The target is an HTH LytTR-type domain-containing protein from Eubacteriales, possibly a single domain of it.

Target sequence: MKLQIEHCPGEVQVTVRGPEDSAELQTIVALLQSESDRMWLLNEQQETVAVSPRDILWAEMVEDKVFVYTAGSVCRAPFSLAALELRWGVLGLFRCGKSTVVNLNAVQSLHSRPGGRIEALLPTGEKILISRRYAPALREKLQGGYEG

Starting minibinder sequence: RTLYEQLSPEDQREFDEFVAEFAEAFRRRDGERLVDVAFDYSERFAGNRGLRFAFVAFMERNAKRMDEFLNQ

All structures and outcomes here are computed rather than measured, with each mutation's effect inferred from how a model rates the predicted interface.

A46G+L70F is expected to reduce affinity, so the starting design remains the reference. The binder's Ala46, in helix 2, rests against the target's Trp40, and its Leu70, in helix 3, meets the target's Ala82 and Ala83. Glycine removes a methyl group and tends to loosen helices, while phenylalanine adds bulk. The model cannot place this variant reliably, and either mutation could be responsible.

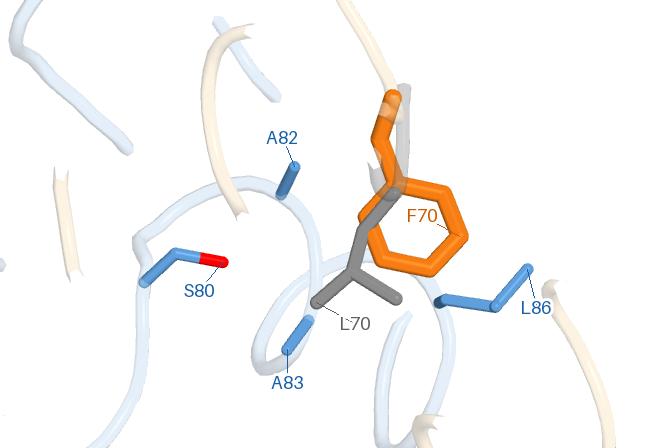
L70F beside target Ala82, Ala83 and Leu86, with the old side chain gray, the new one orange and target residues blue. Only one of the repeated predictions is pictured each time, with dashes for its possible hydrogen bonds; the text follows the consensus of the predictions, so the two can differ.

F55Y+A63Q leaves predicted affinity essentially unchanged and is not kept. In helix 3, binder position 55 trades the target's Pro78 for Phe79. Ala63 only grazes the target, whereas Gln63 reaches target Val66 and Phe79 and hydrogen-bonds to the backbone of Ala77 and Phe79. Those gains may be offset by the loss of two binder contacts, Ala38 with target Phe79 and the Glu60 salt bridge to target Lys65.

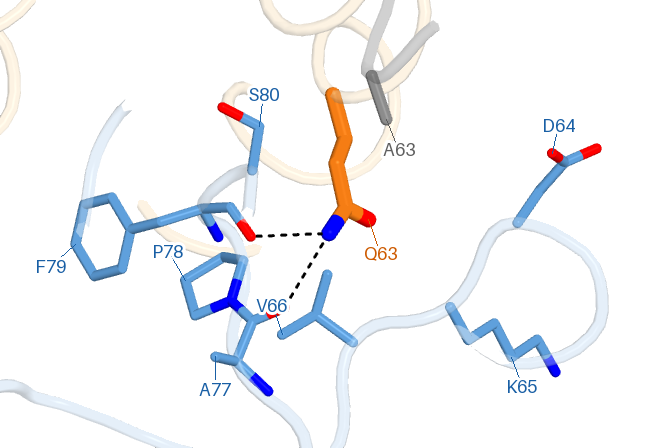
A63Q near target Val66, Ala77 and Phe79.

F39Q+M66A is less likely to bind, by the model, which finds no dependable arrangement for it. The binder's Phe39, in helix 2, nestles among target Met39, Phe79, Ala83, Arg87 and Trp88, while its Met66 only skims target Ser80 and Ala83. A polar amide seems a poor substitute for that ring, though the two mutations are not separated.

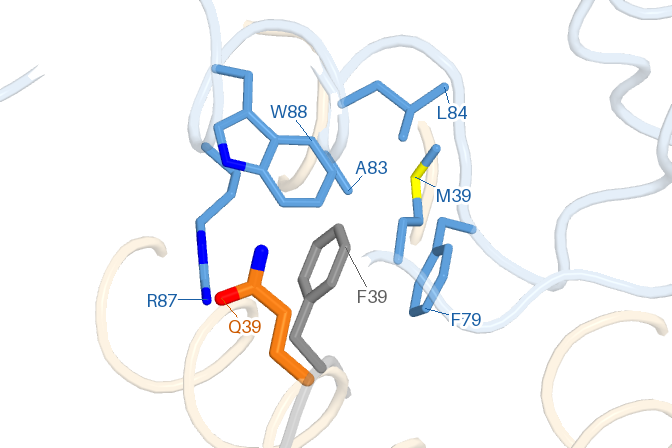
F39Q overlaid on the reference pose, among target Met39, Phe79, Arg87 and Trp88.

E60W is inferior by the score, and its binding mode is uncertain. The binder's Glu60, in helix 3, forms salt bridges with target Lys65 and Arg76. A bulky, neutral indole cannot replace that charge pairing, which probably explains the decline.

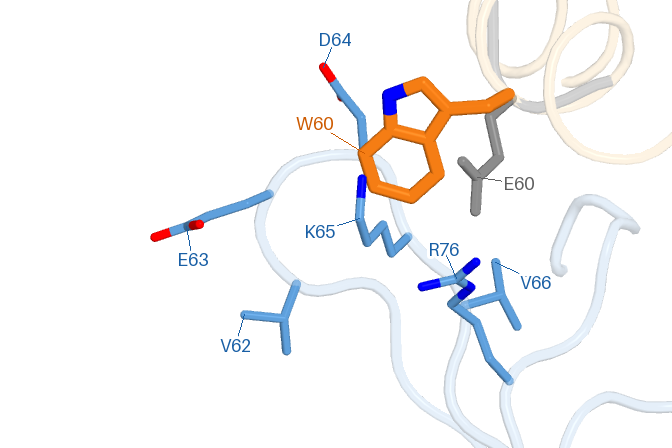
E60W overlaid on the reference pose, near target Lys65 and Arg76.

A63M is expected to enhance affinity greatly and becomes the reference. Where the binder's alanine only brushes target Asp64 and Ser80, methionine lies against both and also against Val66, Pro78 and Phe79. Its flexible, nonpolar chain appears to fill a space that alanine leaves empty. Meanwhile, target Leu86 exchanges its contact with binder Val35 for one with Leu70.

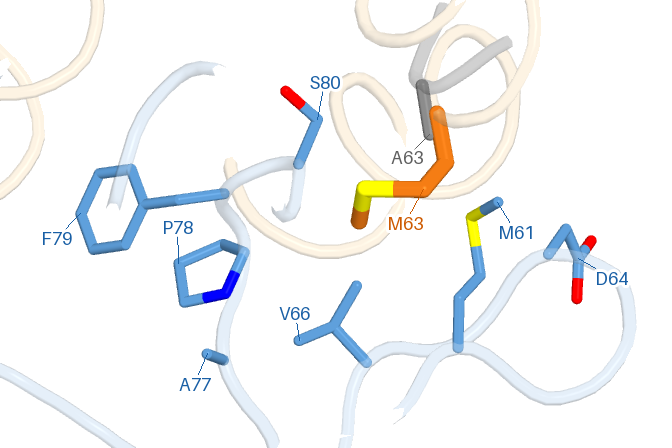
A63M among target Asp64, Val66, Pro78, Phe79 and Ser80.

With D67K, the design is far less likely to bind, by the model, and has no settled position on the target. The binder's Asp67, in helix 3, sits against target Ser80, hydrogen-bonds to the backbone of Leu81 and Ala82, and forms a salt bridge with Arg95. Lysine cannot accept those hydrogen bonds and would bring a positive charge toward the arginine.

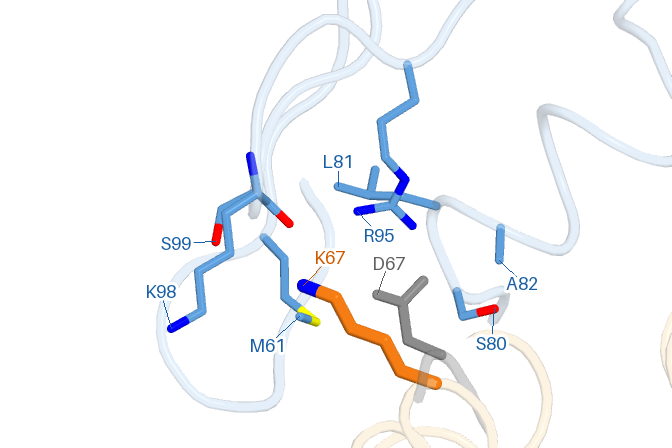
D67K overlaid on the reference pose, near target Ser80, Leu81, Ala82 and Arg95.

M63W+N71Q is far inferior by the score. The binder's Trp63 reaches target Met61 and Lys65 and hydrogen-bonds to the Asp64 backbone, but gives up Pro78 and Phe79. Binder position 71 stays at the fringe of target Ala82 and Arg95, while Met66 loses target Ser80 and Leu70 loses target Leu86. The rigid ring may fit less well than methionine, although its effect is not isolated.

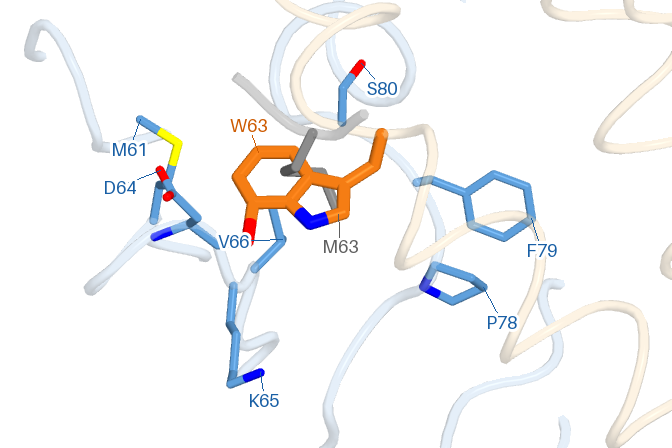
M63W among target Met61, Asp64, Lys65, Val66 and Ser80.

A46S is expected to reduce affinity sharply, and no reliable complex emerges. The mutation adds only a hydroxyl where the binder's alanine meets target Trp40. This suggests a snug, nonpolar contact that tolerates polarity poorly; serine's weaker preference for helices may also contribute.

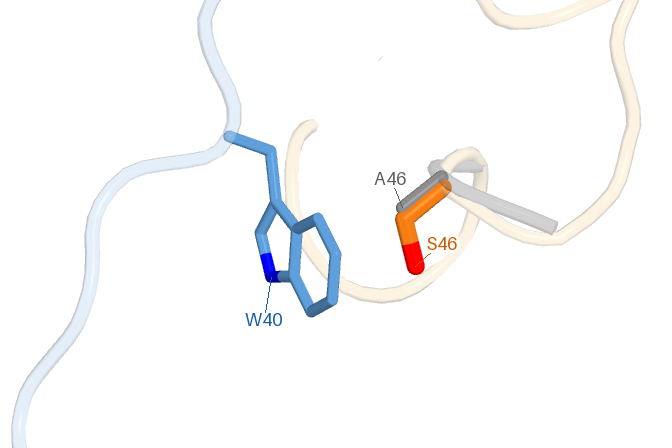
A46S overlaid on the reference pose, beside target Trp40.

D67N also makes binding far less likely, by the model. The binder's asparagine keeps the contact with target Ser80 and the hydrogen bond to the Ala82 backbone, but loses the Leu81 bond and the Arg95 salt bridge. Binder Phe39, Phe53 and Met66 also lose contacts. Since asparagine is nearly the shape of aspartate, this result and D67K both point to the negative charge as important.

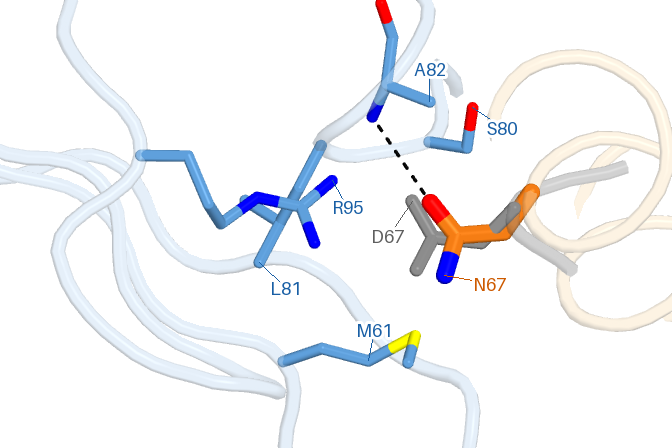
D67N near target Ser80, Leu81, Ala82 and Arg95.

For F39L+M59S, the score is far inferior and the placement unresolved. Leucine keeps binder position 39 nonpolar but offers less surface to the site around target Phe79. Serine removes the long side chain that binder Met59, in helix 3, lays against target Pro78. Either loss could account for the result.

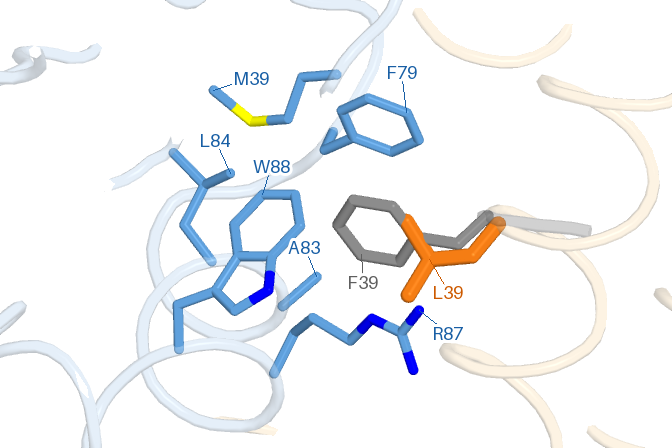
F39L overlaid on the reference pose, among target Phe79, Ala83, Arg87 and Trp88.

F39Y is expected to reduce affinity substantially, leaving the model unsure where the binder sits. Tyrosine preserves the ring and adds just a hydroxyl. The site around target Phe79, Arg87 and Trp88 may lack room or a hydrogen-bond partner for it. With the glutamine and leucine variants, this suggests a specific preference for phenylalanine.

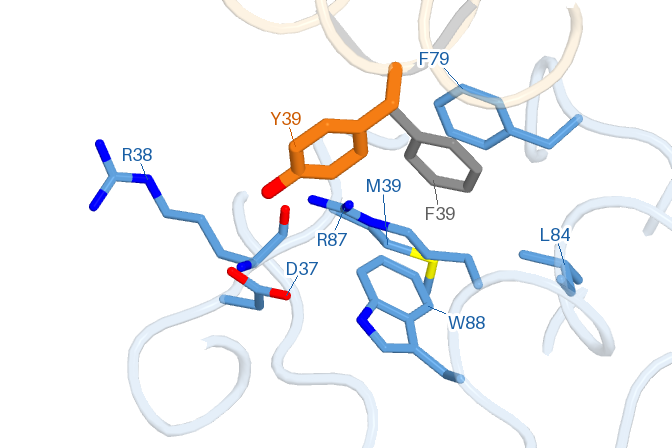
F39Y overlaid on the reference pose, near target Met39, Phe79, Arg87 and Trp88.

S42R is much less likely to bind, by the model, and yields no trustworthy complex. The binder's small Ser42, in helix 2, lies against target Phe79. A long, charged arginine probably crowds this close approach.

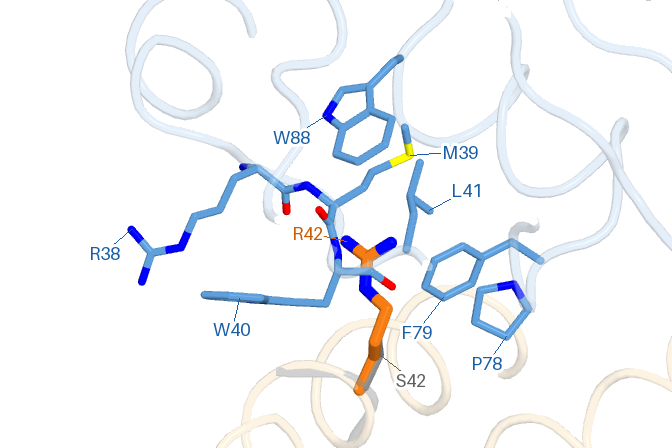
S42R overlaid on the reference pose, near target Arg38, Trp40 and Phe79.

F39Y+F55W is far inferior by the score, again without a well-defined binding mode. Tryptophan enlarges the binder ring that meets target Pro78. Because F39Y alone already causes a large decline, the pair says little about position 55, except that tryptophan does not rescue the design.

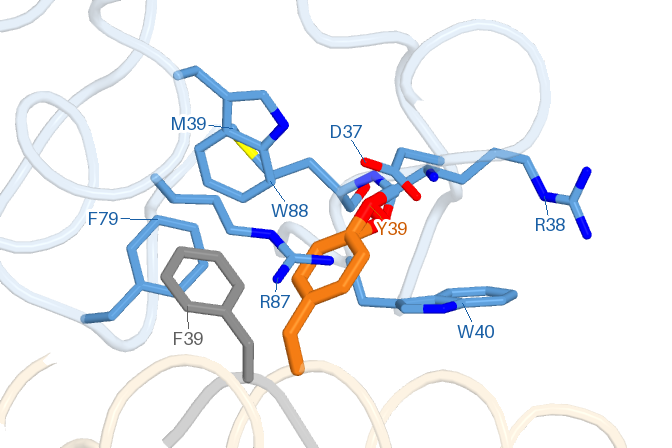
F39Y near target Met39, Phe79, Arg87 and Trp88.

L70M is expected to reduce affinity markedly. The binder's Leu70 touches target Ala82, Ala83 and Leu86, and methionine retains all but Ala83. Elsewhere, binder Glu43 loses target Trp40. Leucine's branched shape may suit this patch better, but these modest changes do not fully explain so large a drop.

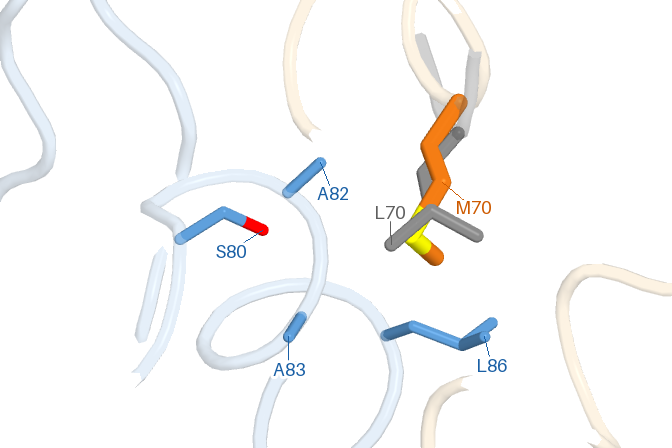
L70M beside target Ala82, Ala83 and Leu86.

By the model, L70R is far less likely to bind, and it cannot be positioned with any certainty. Arginine would put a charge against the nonpolar patch of target Ala82, Ala83 and Leu86, which probably suits it poorly.

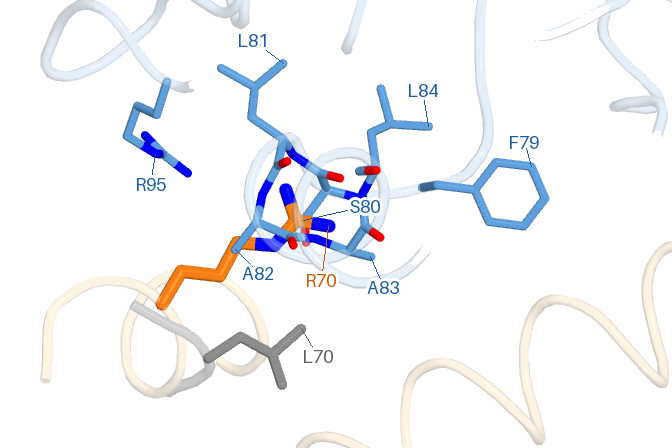
L70R overlaid on the reference pose, near target Ala82, Ala83 and Arg95.

R52A is superior by the score and joins A63M in the reference. The binder's Arg52, in helix 3, leans on target Thr48 and hydrogen-bonds to it, whereas alanine hardly reaches it. The contacts do not explain the gain. Possibly the bond does not repay the cost of holding a long, flexible side chain in place.

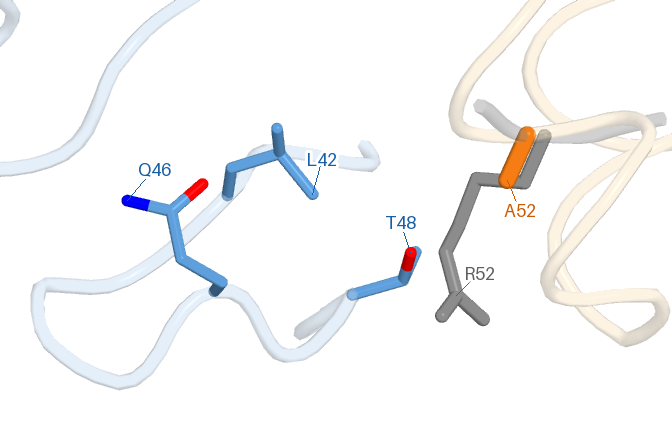
R52A near target Leu42, Gln46 and Thr48.

A38I+N71S is expected to enhance affinity, and both mutations pass into the reference. In helix 2, the binder's Ile38 keeps alanine's contact with target Phe79 while offering more nonpolar surface. In helix 3, Ser71 hydrogen-bonds to target Arg95, which asparagine only grazes. Binder Val35 shifts from target Ala83 to Leu86, and Leu70 loses target Ala82. Either mutation, or both, could supply the gain.

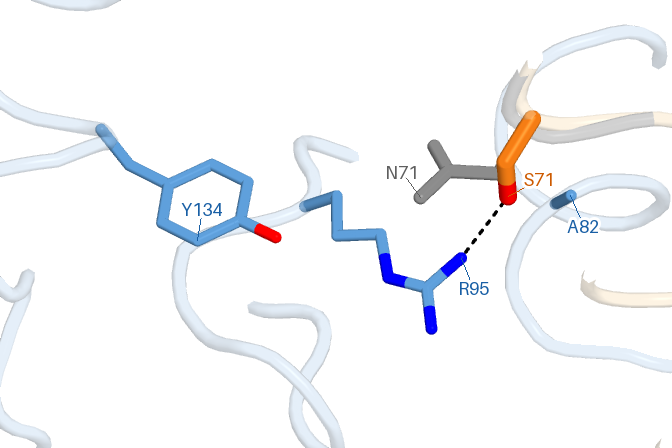
N71S near target Ala82, Arg95 and Tyr134.

L70V is inferior by the score and is not kept. The binder's shorter valine meets target Ala82 but gives up Ala83 and Leu86, although binder Val35 regains Ala83. As with methionine, nonpolar character alone seems insufficient, and leucine's reach and shape appear to matter.

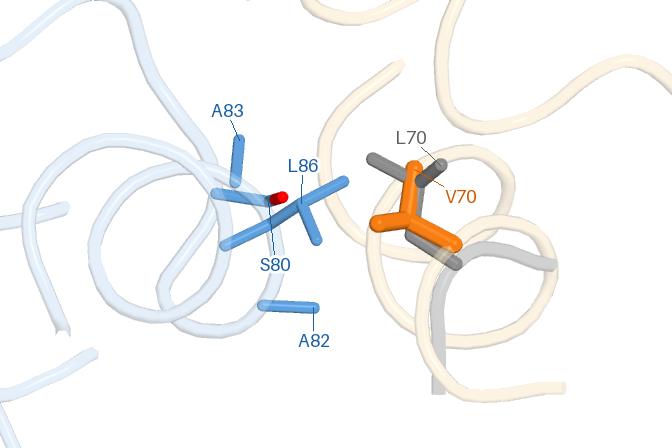
L70V beside target Ala82, Ala83 and Leu86.

The best design overall carries A38I+R52A+A63M+N71S. It is far superior to the starting design by the score, and the model is confident in its interface.

Final sequence: RTLYEQLSPEDQREFDEFVAEFAEAFRRRDGERLVDVIFDYSERFAGNRGLAFAFVAFMERNMKRMDEFLSQ

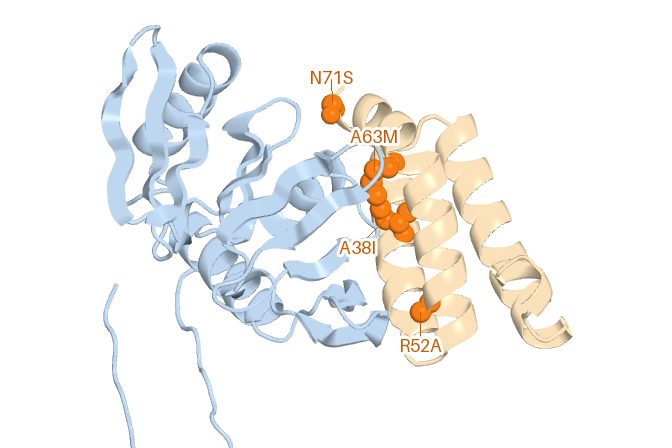
The final complex, with the target pale blue, the binder pale orange and side chains that differ from the start as orange spheres.

The predictions favor a binder that covers the target's Pro78 and Phe79 with closely fitted, mostly nonpolar side chains. Methionine at binder position 63 gives the largest predicted gain, reaching both of those residues as well as Val66. Position 39 favors phenylalanine against target Phe79, Ala83 and Arg87, and position 70 favors leucine against target Ala83 and Leu86. Small residues suit the close approaches, with Ala46 at target Trp40 and Ser42 at target Phe79. Binder Phe55, Val56 and Met59 also cover target Pro78, though none is tested alone.

Around this core, the predictions favor acidic binder residues: Glu60 for target Lys65 and Arg76, and Asp67 for target Arg95 and the backbone of Leu81 and Ala82. Alanine is preferred to arginine at position 52, and Ile38 and Ser71 are supported as a pair. The model disfavors losing either acidic charge, adding a hydroxyl at 39 or 46, and placing arginine at 42 or 70. Even nonpolar replacements for Leu70 are expected to reduce affinity, and tryptophan at 63 is doubtful.